Engineer: The target is a bacterial glyoxalase: MDIWEGIITFLGTKNLDKTDYFYNKILGLPLYKDQGKCKIYEVPDGGKLGFCTHISIVKQGKSPIITLLVEDVDRIYTKLTKVGFHPNPPKKKEQFNIYHFFMEDPNGYTLEIQKFID

The starting nanobody, numbered sequentially, is: EVQLVESGGGLVQPGGSLTLSCAASGSSIDYWRSAWYRQAPGKKRELVAEIKYTGSTNYMDSVKGRFTISRDNAKNSVYLQMNSLRAEDTAVYYCAAEEALNFDDTETHWGQGTLVTVSS

This is the structural model for those sequences.
Amino acid sequence: MDIWEGIITFLGTKNLDKTDYFYNKILGLPLYKDQGKCKIYEVPDGGKLGFCTHISIVKQGKSPIITLLVEDVDRIYTKLTKVGFHPNPPKKKEQFNIYHFFMEDPNGYTLEIQKFID
Amino acid sequence: EVQLVESGGGLVQPGGSLTLSCAASGSSIDYWRSAWYRQAPGKKRELVAEIKYTGSTNYMDSVKGRFTISRDNAKNSVYLQMNSLRAEDTAVYYCAAEEALNFDDTETHWGQGTLVTVSS
């Protein structure tokens, strides 16, 4: 149980440079490692998110969902609108006490930007 | 670092066409917001066309349908195709490219400008 040191989720991409600009420059996730075919980004307080050109993009419905937690959801929404995305505005979902919105990332994966209201 | 050099300006008759090019050097501007601005004598610099990270484009009303912005990431270049030119299109045209630096911060890089004159 205490032997695990971390987690990385790897997803496929067809355009690593476009993905890198999105996650590193637009969203501000630090680059953890560049492995050539893969780039891995650090998500604060935990796991890492990687994208690889040698892995196929697989999406069915909303799966997978990449959820990034942030205090200021509106700030992220505004930034994404400025760069050309058109997500629906953030909404409160009282059943789960969250404030969030969904969009697709550059690869077509479901991306959720969320805070817990508690 | 990033240097932007415009070309393709010149003298053209009304109804004519020009293609402006903006070549970037020093660093890649792939997937950056890129734009063309223009400034006529005695007027403020105004946004003519832009192309965003997603590839979506916007145009000022007076050029819509006549001008087309595009980019070629392989050539590190941005273009403005100008058709059906009018006297009021006479201006110095500037290429701009906007780098995301920190989370919210950006830096806009500007070319030196290229003159377009539309006259008989």
């Amino acid at each position: 149980m205490d032997i695990w040191e971390g987690i990385i989720t790897f997803l496929g991409t067809k355009n690593l440079d476009k993905t890198d600009y999105f996650y590193n420059k637009i969203l501000g996730l630090p680059l953890y490692k560049d492995q050539g075919k893969c780039k891995i980004y650090e998500v604060p307080d935990g796991g890492k998110l990687g994208f690889c050109t040698h892995i196929s993009i697989v999406k069915q419905g909303k799966s997978p969902i990449i959820t990034l937690l942030v205090e200021d959801v509106d700030r992220i929404y505004t930034k994404l609108t400025k760069v050309g995305f058109h997500p629906n505005p953030p909404k409160k979902k009282e059943q789960f006490n969250i404030y969030h919105f969904f969009m697709e990332d550059p690869n077509g994966y479901t991306l959720e930007i969320q805070k817990f209201i508690d | 670092e990033v240097q932007l050099v415009e070309s393709g300006g010149g003298l053209v008759q009304p109804g004519g066409s020009l293609t402006l090019s903006c070549a970037a050097s020093g660093s890649s501007i792939d997937y950056w917001r890129s734009a063309w601005y223009r400034q006529a004598p005695g007027k403020k610099r105004e946004l003519v066309a832009e192309i965003k990270y997603t590839g979506s484009t916007n145009y000022m009303d007076s050029v819509k349908g006549r001008f087309t912005i595009s980019r070629d990431n392989a050539k590190n270049s941005v273009y403005l195709q100008m058709n059906s030119l009018r006297a009021e299109d006479t201006a110095v045209y500037y290429c701009a490219a906007e780098e995301a630096l920190n989370f919210d911060d950006t830096e806009t890089h500007w070319g030196q400008g290229t003159l377009v004159t539309v006259s008989s």

Analyst: Every gain, loss or lack of change described here, like every structure, is a computational estimate rather than a measurement.

Engineer: What does Y31->S do in the binder's CDR1?

Analyst: It is predicted to be strongly deleterious. The tyrosine hydrogen-bonds to target N15 and rests against D17 and K18. Serine is probably too short to do either, and the mutant has no reliable modelled binding position.

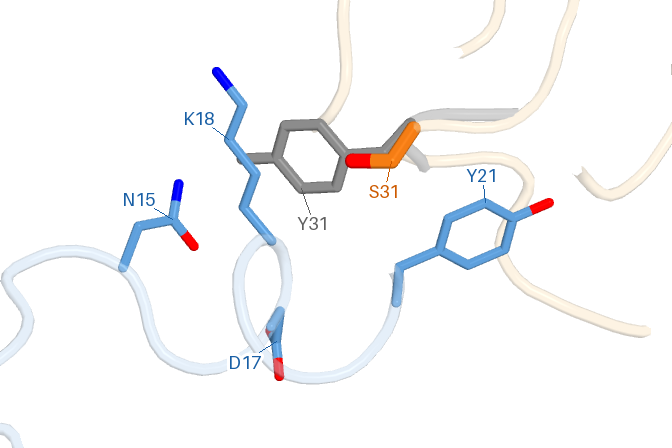
Y31->S overlaid on the earlier pose, with the old side chain gray, the new one orange and target N15, D17, K18 and Y21 blue. Dashes in these pictures mark polar contacts in a single prediction; some don't hold up in repeat predictions, and the text doesn't count them.

Engineer: How about S56->E in CDR2?

Analyst: This edit is computed to be favorable. Serine only grazes target G84, whereas glutamate forms a hydrogen bond with H86 in the same target loop. The longer side chain plausibly brings an acceptor within reach of the histidine. This mutant becomes the baseline.

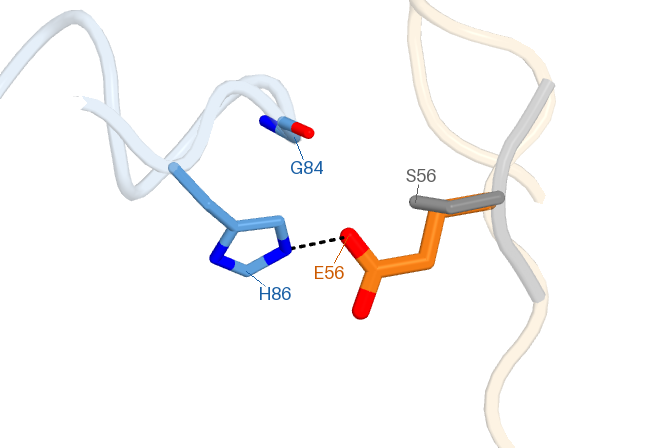
S56->E beside target G84 and H86.

Engineer: And Y31->F on that baseline?

Analyst: It is predicted to be deleterious. Phenylalanine lies against target D17, K18 and Y21, but has no hydroxyl to bond with N15. Binder T54 also loses a backbone hydrogen bond to target V83, while binder D104 gains contact with target R75. The lost bonds may explain the cost in this background.

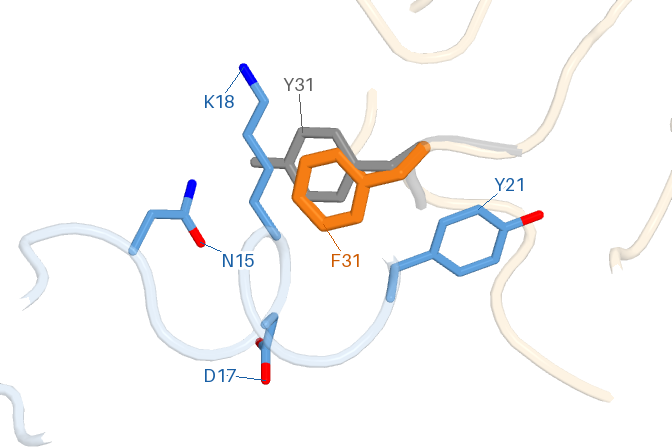
Y31->F with target N15, D17, K18 and Y21.

Engineer: What happens with L101->Y in CDR3?

Analyst: The computed effect is highly unfavorable. Leucine brushes target K25, while tyrosine settles against it and makes a backbone hydrogen bond to target K79. However, binder F103 loses its own bond to K79, suggesting that the new contacts come at the expense of the loop's existing fit.

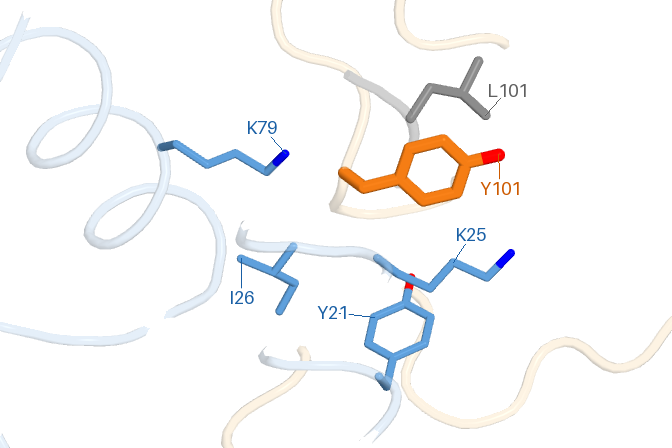
L101->Y among target Y21, K25, I26 and K79.

Engineer: What about Y31->D?

Analyst: That is predicted to be severely deleterious, and no convincing complex emerges. Aspartate gives up the ring that covers target D17 and K18, and probably cannot reach N15. Its negative charge may also be unwelcome near D17.

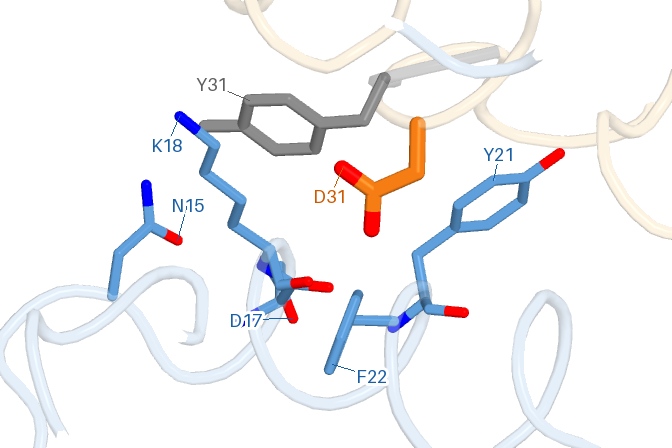
Y31->D superimposed on the earlier pose, near target N15, D17, K18 and Y21.

Engineer: How does Y53->S in CDR2 fare?

Analyst: It is computed to be very unfavorable. The tyrosine nestles among target K18, Y21, F22, I26, F85 and P106, hydrogen-bonds to the backbone of K18, and pairs its own backbone with that of V83. Serine keeps only faint contact with Y21, I26 and V83, probably leaving this largely hydrophobic pocket empty.

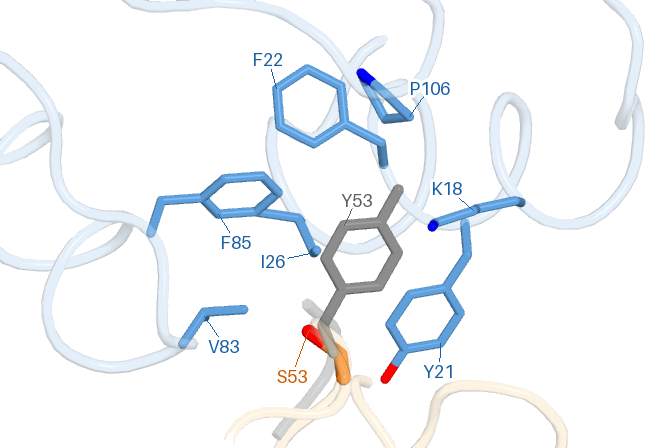
Y53->S surrounded by target K18, Y21, F22, I26, V83, F85 and P106.

Engineer: And D105->Y in CDR3?

Analyst: The edit is predicted to be deleterious. Aspartate has no lasting contact, and tyrosine finds one at target V83. Binder Y31, E99 and A100 gain contact with target Y21, but A100 loses its packing against target K25, and the backbone bonds from binder T54 and F103 to target V83 and K79 disappear. The rearrangement seems to cost more than it gains.

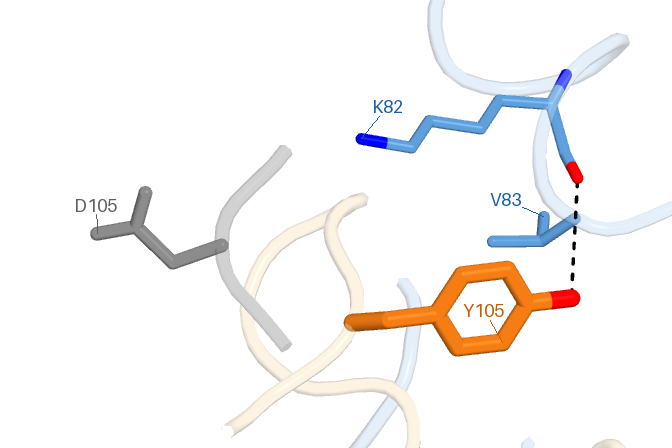
D105->Y near target K82 and V83, with the old binder overlaid on the new pose.

Engineer: What does L101->P give?

Analyst: An unfavorable computed result. Leucine's light touch on target K25 gives way to a backbone hydrogen bond with K79, and binder A100 no longer sits against K25. Proline restricts the backbone, which may pull its neighbor out of place.

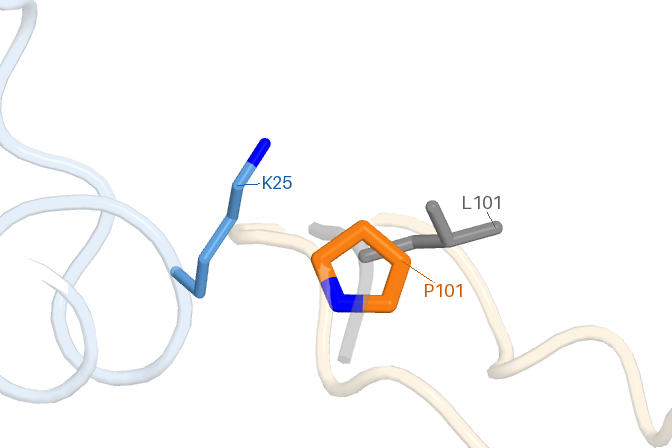
L101->P next to target K25.

Engineer: What about K52->L together with Y53->R?

Analyst: The pair is predicted to be strongly deleterious, with no dependable binding arrangement. In the baseline, binder K52 leans on target V83 and G84, and binder Y53 fills the hydrophobic pocket. Burying a charged arginine there could be costly, but the two effects cannot be separated.

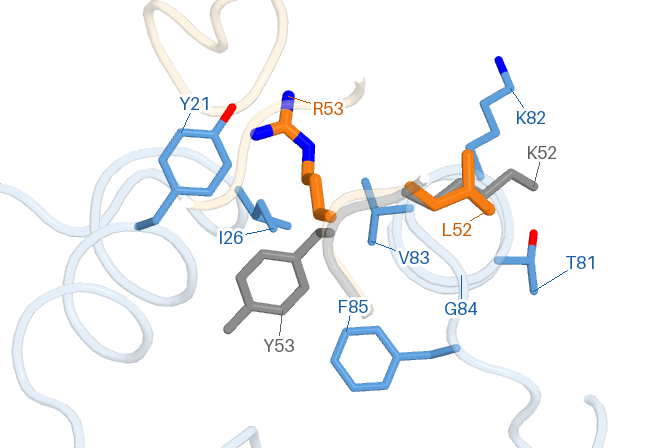
K52->L and Y53->R placed on the earlier pose, with target Y21, I26, V83, G84 and F85.

Engineer: And Y53->H with F103->R?

Analyst: This combination is computed to be highly unfavorable, and its placement on the target is uncertain. Histidine is smaller and more polar than the pocket tyrosine. Arginine replaces a CDR3 ring that lies against target R75 and I76, bringing positive charge toward R75 and K79. Either edit, or both, could be responsible.

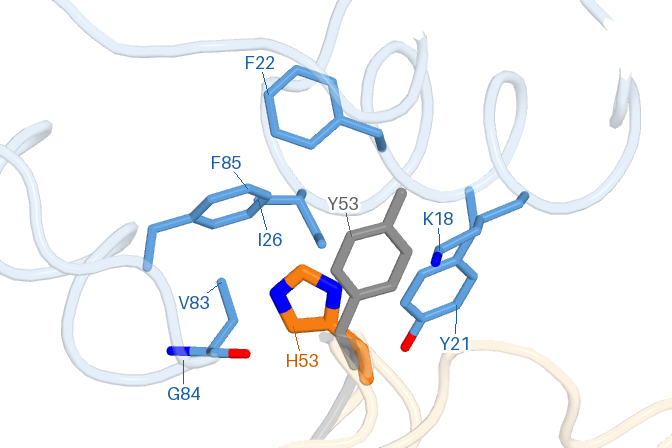
Y53->H overlaid on the earlier pose, among target K18, Y21, F22, I26 and F85.

Engineer: How does W32->Y in CDR1 turn out?

Analyst: It is predicted to be severely deleterious. Tryptophan rests against target Y21, while the tyrosine mutant has no well-defined bound position. That contact alone does not explain so large a penalty for exchanging aromatic residues.

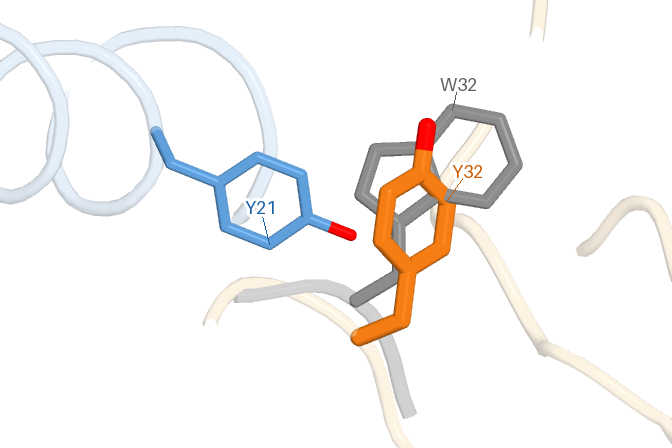
W32->Y beside target Y21.

Engineer: What about E56->D plus D104->Y?

Analyst: Together they are computed to be very unfavorable, leaving no trustworthy model of the complex. Shortening binder E56 could break its hydrogen bond to target H86. Binder D104 has no persistent contact in this baseline, though a bulky ring might disturb CDR3. Neither edit is isolated here.

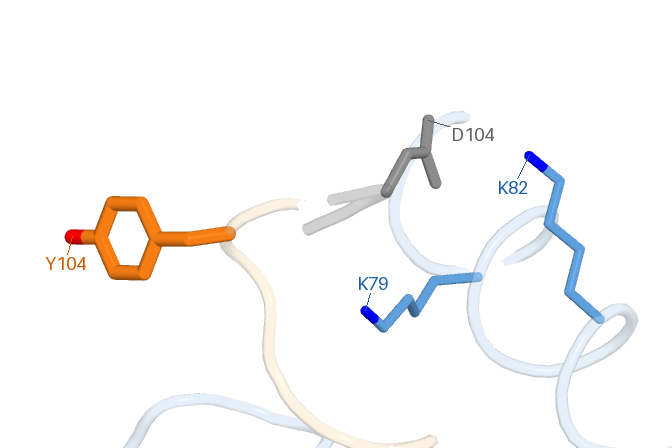
D104->Y superimposed on the earlier pose, near target K79 and K82.

Engineer: And E98->R in CDR3?

Analyst: The predicted effect is strongly deleterious. Glutamate only skims target Y21, yet the mutant cannot be placed with confidence, so direct contacts explain little. The charge reversal might unsettle the loop or suit this lysine-rich target surface poorly.

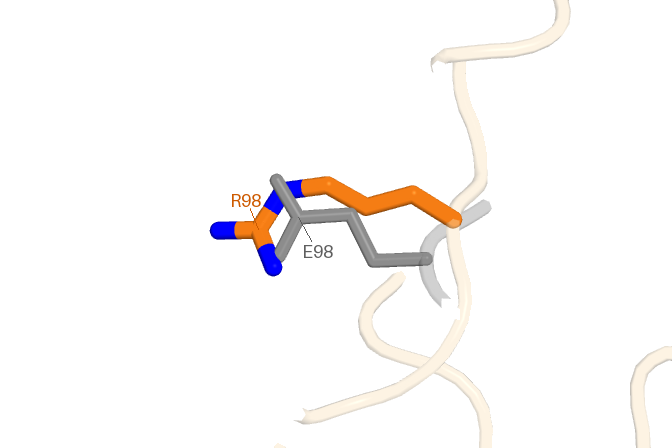
E98->R, with no target residue near enough to be drawn.

Engineer: What does F103->V do?

Analyst: It is computed to be highly unfavorable. Phenylalanine presses against target R75 and I76, and its backbone bonds to K79. Valine keeps none of this and merely brushes target K82. A small, branched side chain apparently cannot span the helix surface that the ring covers.

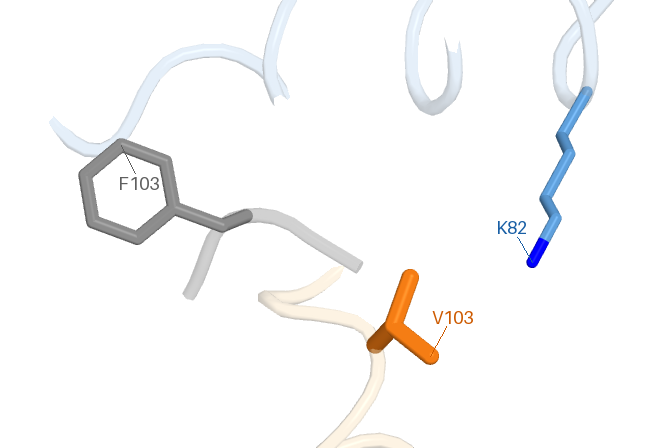
F103->V near target K82, with the old binder overlaid on the new pose.

Engineer: How about E99->I in CDR3?

Analyst: This one is predicted to be beneficial. The salt bridge to target K25 goes, and isoleucine itself makes only glancing contact with Y21. Around it, however, binder Y31 and A100 gain packing against target Y21, and binder F103 forms a backbone-to-backbone bond with K25, although binder T54 loses its bond to target V83. Better seating of the neighbors may outweigh the losses. The baseline now carries S56->E and E99->I.

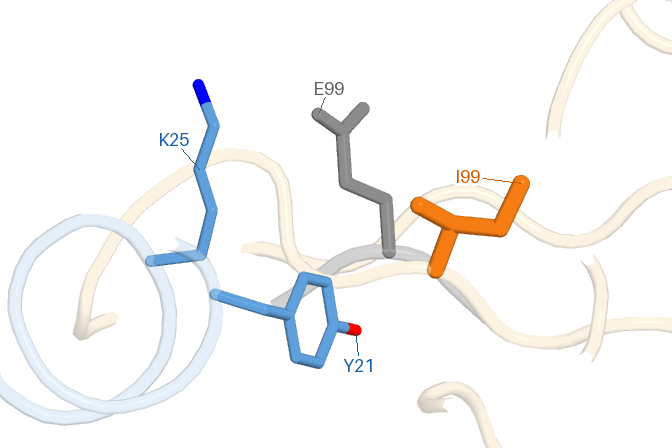
E99->I with target Y21 and K25.

Engineer: And N102->Y in the same loop?

Analyst: It is computed to be very unfavorable. Asparagine lightly touches target K25 and K79, and tyrosine just grazes K79. The main changes are nearby: binder A100 loses contact with target Y21, and binder F103 loses both its packing against target L27 and its backbone bond to K25. Position 102 may therefore help shape the loop.

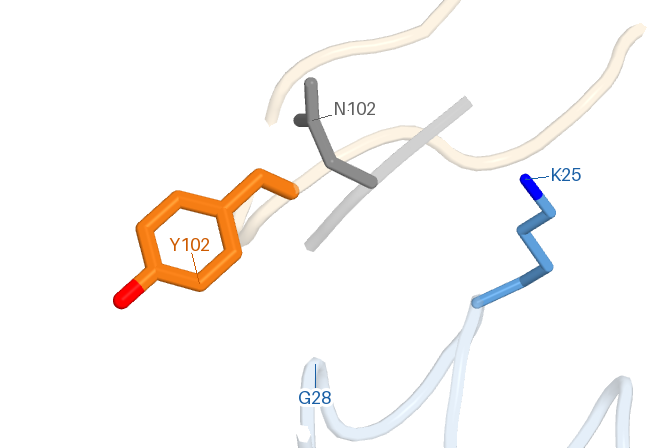
N102->Y near target K25 and G28.

Engineer: What happens when Y31->F is combined with W32->V?

Analyst: The pair is predicted to be beneficial, and both edits join the baseline. Phenylalanine keeps the contacts with target D17, K18 and Y21, while valine sits against Y21, which tryptophan hardly reaches in the preceding baseline. That baseline's Y31 also lacks the bond to target N15, so removing the hydroxyl may cost less than before. Since the background has changed and the edits come together, neither can take the credit alone.

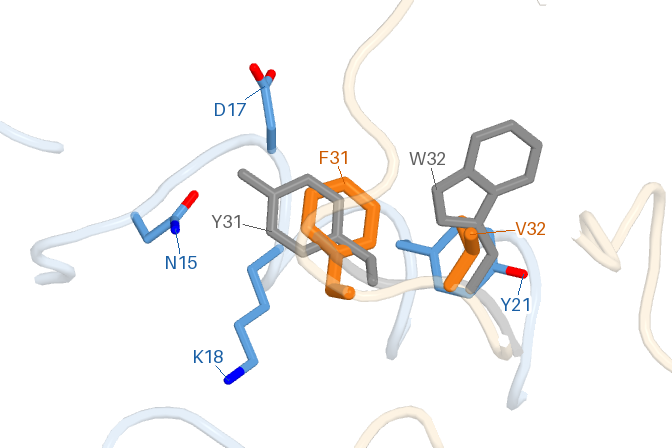
Y31->F and W32->V with target N15, D17, K18 and Y21.

Engineer: What about T54->G with N102->T?

Analyst: The computed outcome is unfavorable. Binder T54 contacts target G84 and F85 and hydrogen-bonds to the G84 backbone, whereas glycine offers only a backbone bond to V83. Binder E56 also trades its bond with target H86 for contact with G84. At position 102, threonine grazes target K25 and K79 much as asparagine does. This points toward CDR2 as the cause without isolating it.

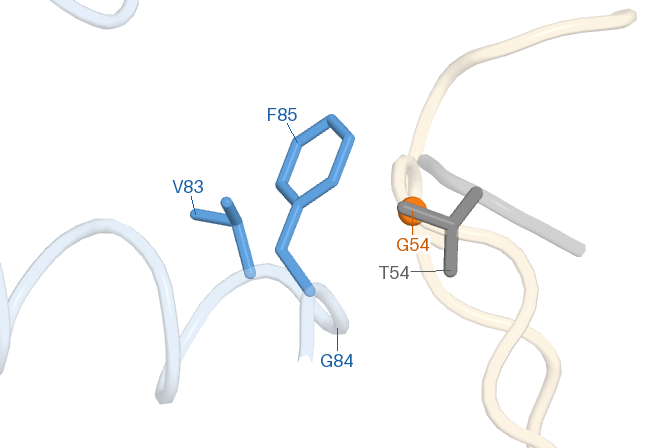
T54->G beside target V83, G84 and F85.

Engineer: And L101->D with N102->E?

Analyst: They are predicted to be strongly deleterious, with no reliable bound arrangement. The original residues make only marginal contact around target K25 and K79. Acids might seem suited to those lysines, but adding them near binder E98, D104 and D105 could distort the loop through repulsion. The contacts do not settle the reason.

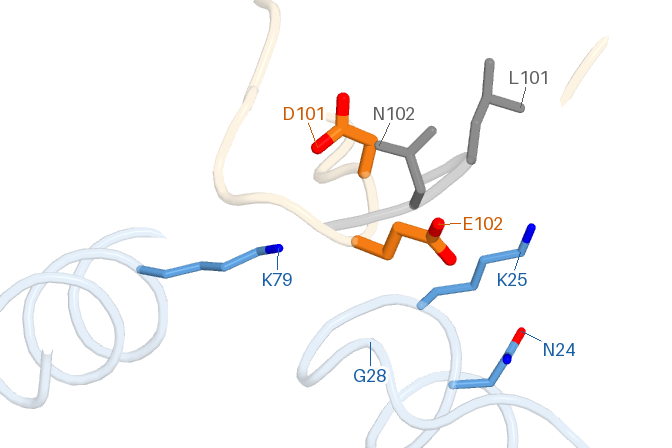
L101->D and N102->E placed on the earlier pose, near target N24, K25, G28 and K79.

Engineer: Which design is best overall?

Analyst: The one carrying Y31->F, W32->V, S56->E and E99->I. It is computed to be far more favorable than the start, and its interface is predicted with confidence.

Its sequence is: EVQLVESGGGLVQPGGSLTLSCAASGSSIDFVRSAWYRQAPGKKRELVAEIKYTGETNYMDSVKGRFTISRDNAKNSVYLQMNSLRAEDTAVYYCAAEIALNFDDTETHWGQGTLVTVSS

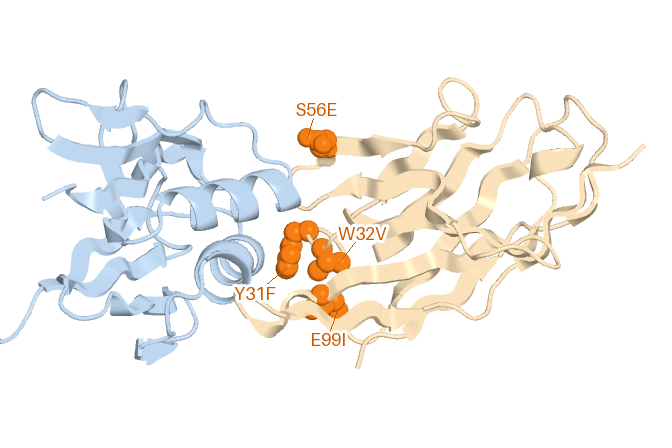
The final complex, with the target pale blue, the binder pale orange and side chains that differ from the start as orange spheres.

Engineer: What does this target want from a binder?

Analyst: The predictions favor an aromatic anchor in each binder loop. In CDR1, a ring at position 31 covers target D17, K18 and Y21, best as phenylalanine paired with V32. In CDR2, Y53 fills the pocket lined by target Y21, F22, I26, F85 and P106 and bonds to the backbone of K18. In CDR3, F103 lies against target L27, R75, I76 and K79.

Polar residues support these anchors. Binder K52 and T54 hydrogen-bond to the target backbone at K82 and G84, binder E56 reaches target H86, and binder D104 forms a salt bridge with target R75. The small binder residue A100 fits against target Y21 and K25, and isoleucine is favored over the salt-bridging glutamate at position 99.

The predictions argue against shrinking the anchors or giving them a charge, reversing the charge of binder E98, and putting tyrosine at 32, 101, 102 or 105, proline at 101, or paired acids at 101 and 102. They favor edits that keep the aromatic anchors seated and preserve the backbone bonds between CDR3 and the target.